Target, a stress-response A/B barrel domain-containing protein from Pinidae: MANSEEESTRTTAIIDFKHTVLAKFKSDLPTQQLQQLIQGLEELCSHLDFVKSFEWGTDFGQVKRQKGFTHIFVITFYGPEGLGAYVSHPLHKSYAEKFMASIEDILILDYSPLYVKSC

Starting nanobody (VHH), numbered sequentially rather than by an antibody scheme: QVQLVESGGGLVQPGGSLRLSCAASGFTISSRFMSWVRQAPGEGFEWVSSIFRYGFTYDGDSAKGRFTTSRDDAKNTLYLQMSNLQPEDTGVYYCATSLTFSGGGGFDSWGQGTQVTVSS

Computed backbone of the complex, before any changes:
């Protein structure tokens, strides 16, 4: 009785799709402009109903292998189709132009995480 | 009880400027994603720009470099400053929003529009 529910749960597991952006901002970018860019991304993500969540942070700085990247932005979608909807959205196109004008370097990784219990 | 009232349209020569206003009542405009949308004669709606809570602006292709969207929270009023206007900018300009939680969708609240005419 219990085995069929466990088997069905394993075969139908929901897999998030994460759009992950590492950024190095231009050295002459004022702190207030950077704050406004981050707030604009928060607002964009909160407006788009196909975005599951948004998180961001700055490099902690303890491990010295960040290759000059200082910020990480992670947008979670309900599946890979969300990235396509995001990239083609007119609001994103406007946002991305302003974002790209402010960065010196960018690295983007997109993946579906497997949620593994911690050791 | 929600009302959006646009004003400030008119007739201008090419290269001219206009400032449009949208006075809102029945809700706080800083709590909503507010947009300017325009419609040329015989055409569909074209998104012009948007602004939300922190004041970050999102600009459509027609607005880039020429139009600036801003907001006065004390007056509950949205603005569109238009410069270097061309005949292609002729149309009815609306302020619009969605009062539902649904983001990314269309607009469910519109003003009556204000006419902008650019002619030589």
């Amino acid at each position: 009785m219990a085995n069929s529910e466990e088997e069905s749960t394993r075969t139908t597991a929901i897999i998030d799709f994460k759009h992950t952006v590492l950024a190095k901002f231009k050295s002459d970018l004022p702190t207030q402009q950077l704050q406004q860019l981050i707030q604009g991304l928060e607002e964009l993500c909160s407006h788009l109903d196909f975005v599951k969540s948004f998180e961001w942070g700055t490099d902690f700085g303890q491990v010295k292998r960040q290759k000059g990247f200082t910020h990480i932005f992670v947008i979670t979608f309900y599946g890979p189709e969300g990235l396509g909807a995001y990239v083609s959205h007119p609001l994103h196109k406007s946002y991305a132009e302003k974002f790209m004008a402010s960065i010196e370097d960018i690295l983007i990784l997109d993946y579906s995480p497997l949620y593994v219990k911690s050791c | 009880q929600v009302q959006l009232v646009e004003s400030g349209g008119g007739l201008v020569q090419p290269g001219g400027s206009l400032r449009l206003s949208c006075a809102a009542s029945g809700f706080t405009i800083s709590s909503r994603f507010m947009s300017w949308v325009r419609q040329a004669p015989g055409e569909g709606f074209e998104w012009v720009s948007s602004i939300f809570r922190y004041g970050f602006t999102y600009d459509g292709d027609s607005a880039k470099g020429r139009f600036t969207t801003s907001r006065d929270d004390a007056k509950n009023t949205l603005y569109l400053q238009m410069s270097n206007l061309q005949p292609e900018d002729t149309g009815v300009y609306y302020c619009a929003t969605s009062l539902t939680f649904s983001g990314g969708g269309g607009f469910d609240s519109w003003g009556q529009g204000t006419q902008v005419t650019v002619s030589s």

The site was a largely helical face of the target. Binder Phe33 in CDR1 lay against target His47 and Leu91, while CDR2 spread aromatic side chains across Gln36 to Leu44, Leu91 and Tyr95 and made polar contacts with Glu43, Ser94 and Lys98. CDR3 had a backbone hydrogen bond to target His47. All structures and outcomes here were computed, not measured.

## Design 1

With p.Asp59Glu + p.Gly104Thr, the starting nanobody was predicted to be outperformed, and this became the working design. Glu59 kept aspartate's salt bridge to target Lys98 and backbone hydrogen bond to Ser94. Thr104 lost glycine's backbone bond to target His47 and only grazed Asp49, so the contacts did not explain the gain.

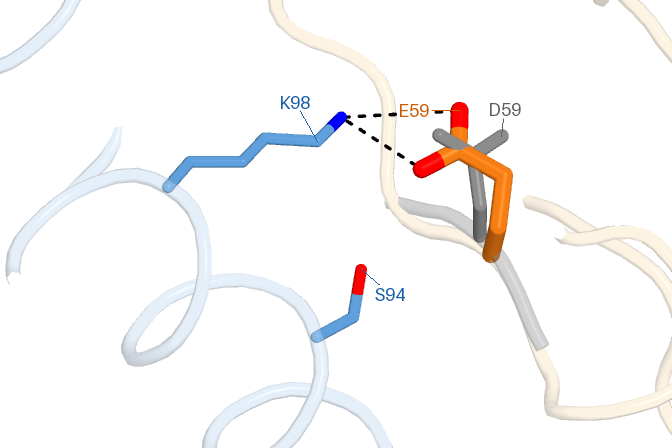
The p.Asp59Glu edit by target Ser94 and Lys98, with the old side chain gray, the new one orange and target residues blue. Throughout, dashed lines are the polar contacts of just the one model drawn; a bond that most other predictions lack is treated as absent in the text.

## Design 2

The prediction for p.Arg53Gln + p.Tyr54Leu was much weaker binding. Both original residues had hydrogen-bonded to target Glu43 through their backbones, and Tyr54 had also rested on Gln39 and Glu43. No reliable binding arrangement emerged. Losing a positive charge near Glu43, or the broad ring, could have been responsible.

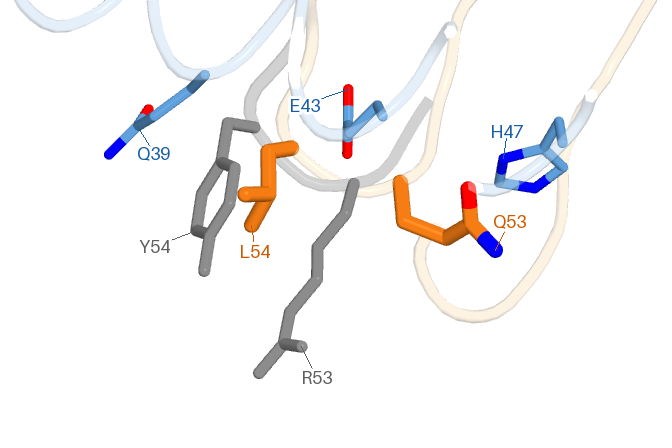
The p.Arg53Gln + p.Tyr54Leu edits with target Gln39, Glu43 and His47.

## Design 3

As a result of p.Tyr54Arg, modelled affinity decreased. Arginine retained the packing on target Gln39 and Glu43 and the backbone bond to Glu43. With the same partners, a rigid ring perhaps covered this surface better than a flexible chain.

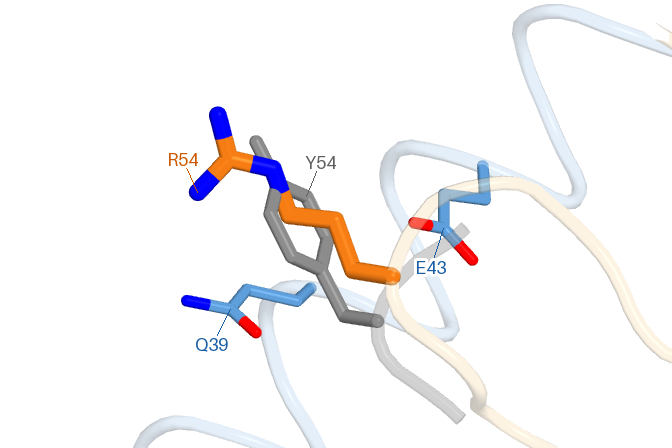
The p.Tyr54Arg edit beside target Gln39 and Glu43.

## Design 4

For p.Phe33Met, predicted binding was far lower. Phe33 had sat against target His47 and Leu91, and with methionine the nanobody could not be placed dependably. Since methionine is also hydrophobic, the ring's flat shape probably mattered.

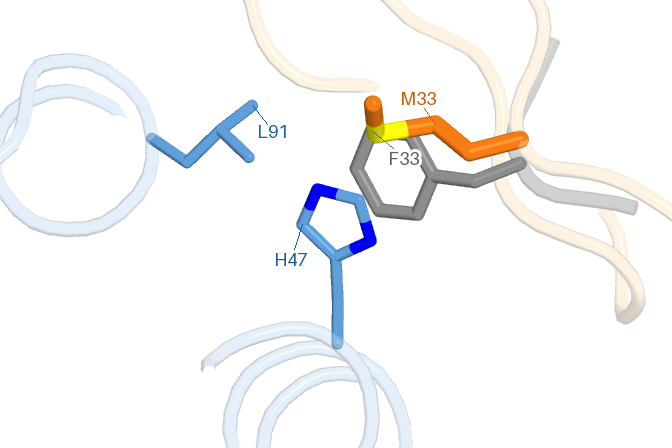
The p.Phe33Met edit near target His47 and Leu91.

## Design 5

The pair p.Phe33Leu + p.Glu59Asp was expected to weaken the complex greatly. It removed the ring from target His47 and Leu91 and shortened the partner of Lys98, leaving the pose uncertain. I suspected Leu33, since the starting nanobody had docked with Asp59.

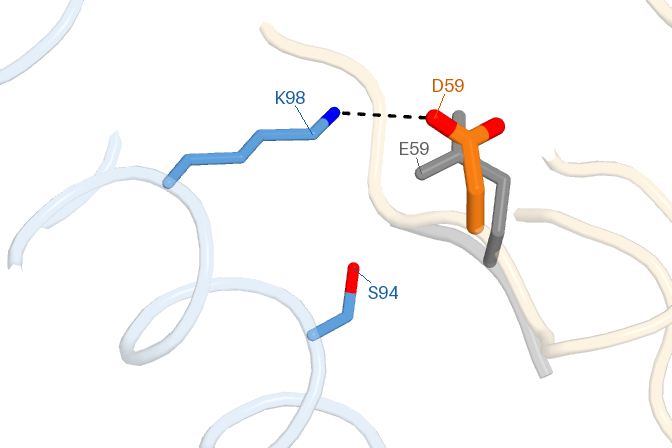
The p.Glu59Asp edit by target Ser94 and Lys98.

## Design 6

Against p.Phe33Gln + p.Tyr54His, the working design remained by far the better predicted binder. A polar amide replaced the ring on target His47 and Leu91, and a smaller ring replaced the one on Gln39 and Glu43. No trustworthy complex resulted, and the histidine's share could not be separated.

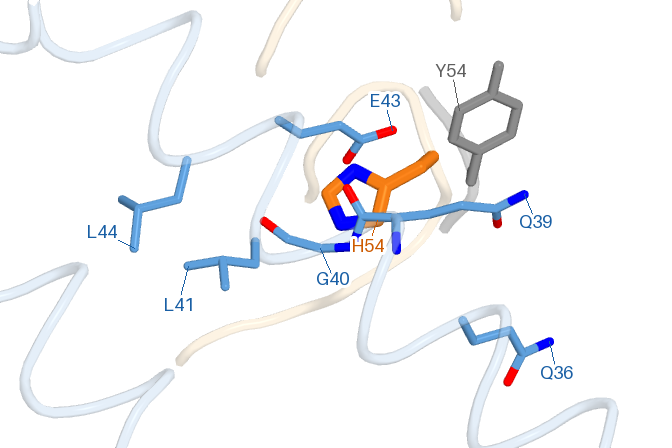
The p.Tyr54His edit laid onto the earlier pose, near target Gln39, Gly40 and Glu43.

## Design 7

The prediction for p.Gly105Leu was stronger binding, and the edit joined the working design. Gly105 had made no consistent contact, whereas leucine nestled against target His89, Pro90 and Leu91. Binder Phe52 also reached His47, and Phe101 gained backbone-to-backbone hydrogen bonds with His47 and Asp49. Leucine plausibly both buried nonpolar surface and steadied the glycine-rich CDR3.

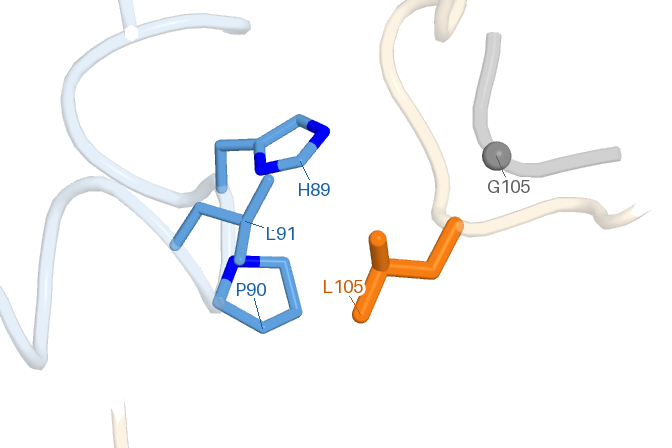
The p.Gly105Leu edit with target His89, Pro90 and Leu91.

## Design 8

After p.Arg53Thr + p.Ser102Asn, computed affinity fell sharply, with no credible pose. Arg53 had only brushed target Glu43 by this stage, and Ser102 had made a backbone hydrogen bond to His89. Those modest contacts hardly explained so large a loss.

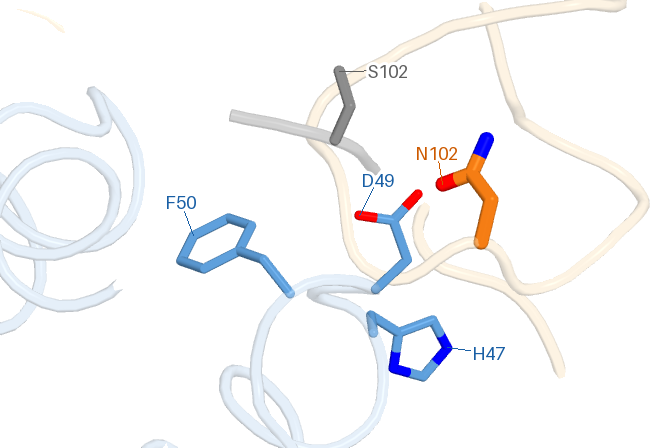
The p.Ser102Asn edit laid onto the earlier pose, near target His47, Asp49 and Phe50.

## Design 9

For p.Tyr54Arg + p.Glu59Asp, modelled binding was lower. Arg54 kept tyrosine's contacts and added salt bridges to target Glu42 and Glu43, while Asp59 still engaged Ser94 and Lys98. Exposed salt bridges compete with water, which may be why the new ones did not rescue the pair.

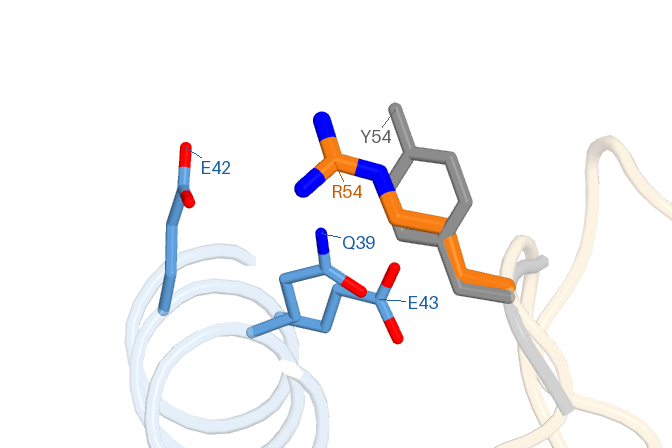
The p.Tyr54Arg edit with target Gln39, Glu42 and Glu43.

## Design 10

On its own, p.Glu59Asp was expected to weaken the complex. The backbone bond to target Ser94 and the salt bridge to Lys98 both survived. Glutamate's extra methylene may have allowed better geometry, and the result suggested that Glu59 had helped in design 1.

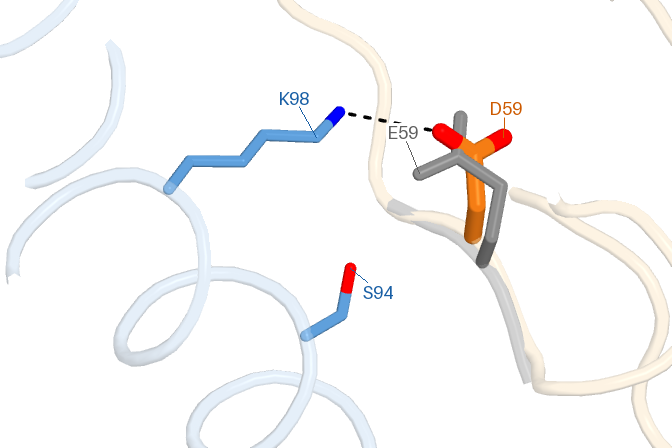
The p.Glu59Asp edit alongside target Ser94 and Lys98.

## Design 11

With p.Gly103Phe, the working design was roughly matched in predicted binding, and Gly103 stayed. Glycine had skimmed target Phe50, Ala85 and His89, while the ring packed on Phe50, Glu81 and Ala85. The added contact may have been offset by a cost in loop conformation.

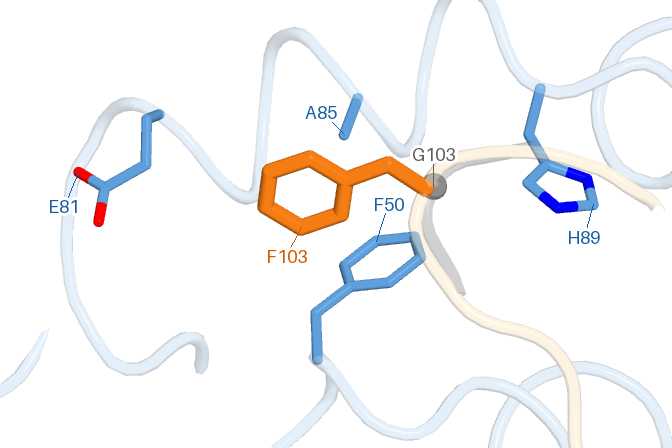
The p.Gly103Phe edit with target Phe50, Glu81, Ala85 and His89.

## Design 12

The prediction for p.Phe101Leu + p.Gly103Arg was stronger binding, and both edits were carried forward. Leu101 kept the backbone bonds to target His47 and Asp49 and extended its packing from Leu91 alone to His47 and Leu48 as well. Arg103 lay on Phe50 and Ala85, which glycine had scarcely reached, probably using the nonpolar stretch of its side chain.

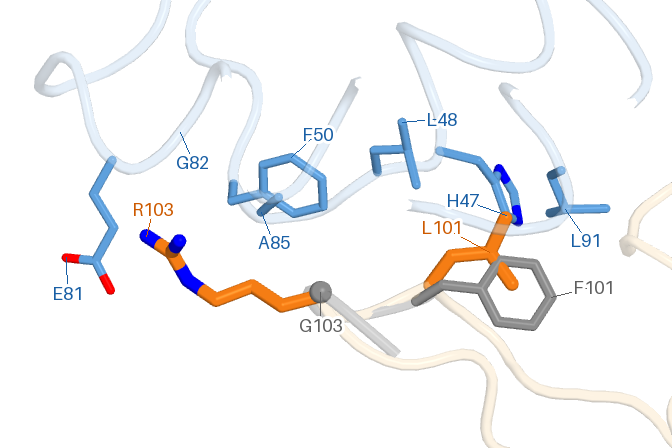
The p.Phe101Leu + p.Gly103Arg edits with target His47, Leu48, Phe50, Ala85 and Leu91.

## Design 13

As a result of p.Leu101Phe, modelled affinity dropped steeply. Without leucine against target His47, Leu48 and Leu91, no dependable arrangement was found. Phenylalanine had been tolerated with glycine or phenylalanine at 103, so the need for leucine appeared to depend on the rest of the loop, here carrying Arg103.

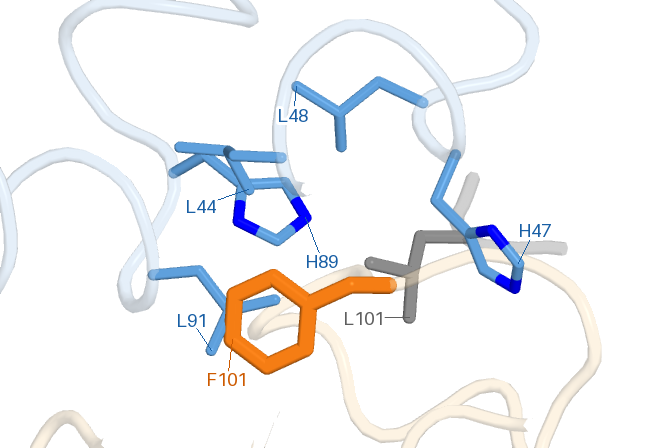
The p.Leu101Phe edit laid onto the earlier pose, near target His47, Leu48 and Leu91.

## Design 14

For p.Thr57Val + p.Ser102Asn, predicted binding was lower. Valine kept the backbone bond to target Lys98 but, lacking a hydroxyl, lost threonine's side-chain bond to it. Asn102 preserved the backbone bond to His89. The missing hydroxyl was the likelier cause, though neither edit was tested alone.

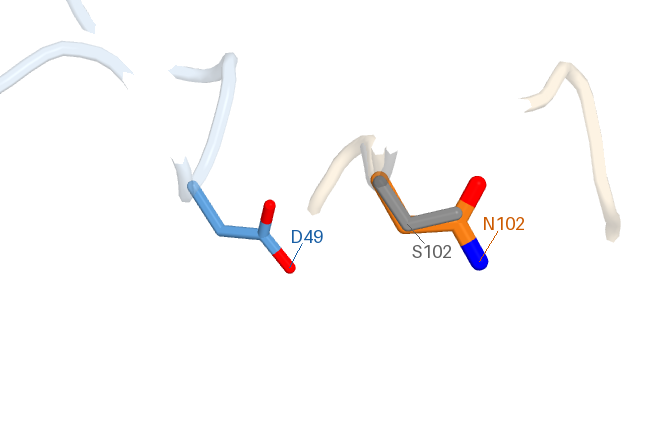
The p.Ser102Asn edit near target Asp49.

## Design 15

Together, p.Arg53Thr + p.Glu59Asp were expected to weaken the complex severely, and the pose became unreliable. Asp59 alone had been a milder setback that preserved the contacts with target Ser94 and Lys98, so suspicion fell on Thr53. Although Arg53 only grazed Glu43, it may have shaped CDR2 or attracted this acidic patch.

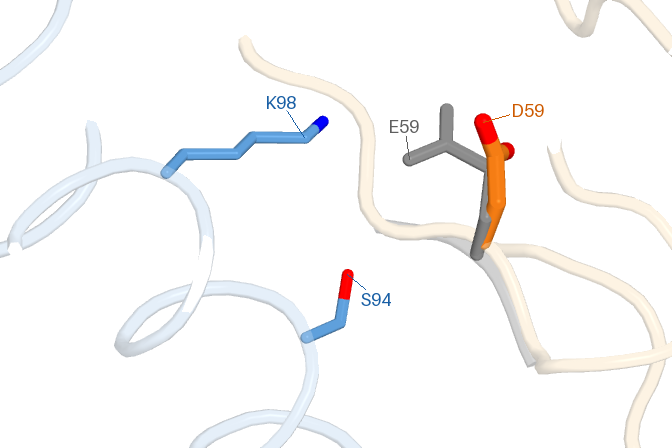
The p.Glu59Asp edit laid onto the earlier pose, by target Ser94 and Lys98.

## Design 16

With p.Tyr54Arg + p.Tyr58Phe, the working design was about matched as a predicted binder and was retained. Arg54 kept tyrosine's contacts and added a salt bridge to target Glu42. Phe58 lost the hydrogen bond to the Gly40 backbone but stayed on Leu44, Leu91 and Tyr95 and added Ser94, while binder Phe52 reached Leu44. This packing may have compensated for the arginine, although Phe58 was never isolated.

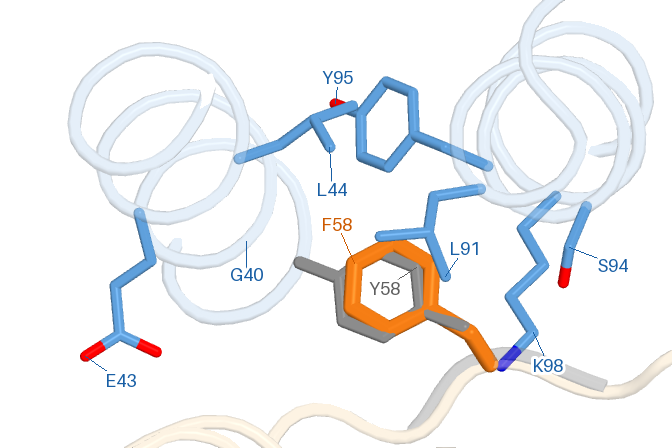
The p.Tyr58Phe edit with target Gly40, Leu44, Leu91, Ser94 and Tyr95.

## What the predictions favored

The best overall was design 12, carrying p.Asp59Glu + p.Phe101Leu + p.Gly103Arg + p.Gly104Thr + p.Gly105Leu. It had a confidently modelled interface and was predicted to bind far better than the start.

Final sequence: QVQLVESGGGLVQPGGSLRLSCAASGFTISSRFMSWVRQAPGEGFEWVSSIFRYGFTYEGDSAKGRFTTSRDDAKNTLYLQMSNLQPEDTGVYYCATSLTLSRTLGFDSWGQGTQVTVSS

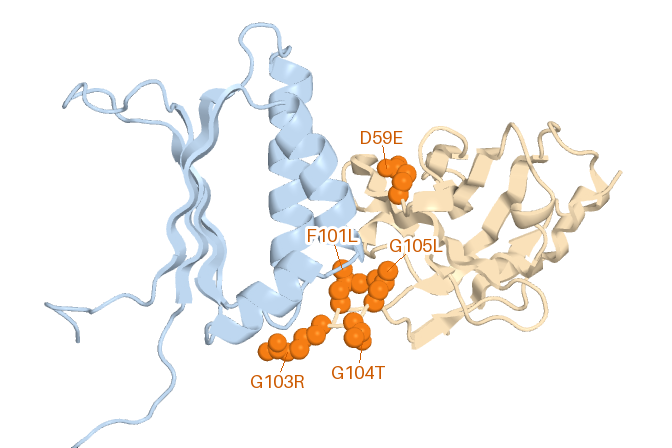
The final complex, target pale blue and binder pale orange, with side chains that differ from the start as orange spheres.

The predictions favored a hydrophobic core around target Leu44, His47 and Leu91, covered by an aromatic ring at binder position 33, a ring at 58, and leucines at 101 and 105. Binder Trp47, Phe52 and Phe56 also packed on the target but were never varied. CDR3 did best with backbone bonds to target His47 and Asp49, although bulk at 103 was not enough alone.

At the edges, the models preferred binder Tyr54 over target Gln39 and Glu43, and Glu59, probably with the Thr57 hydroxyl, facing target Lys98. They argued against nonaromatic residues at 33, aspartate at 59, phenylalanine at 101 alongside Arg103, and trading the ring at 54 merely for salt bridges. Arg53 also looked worth keeping: every design without it fared far worse, though each carried a second edit.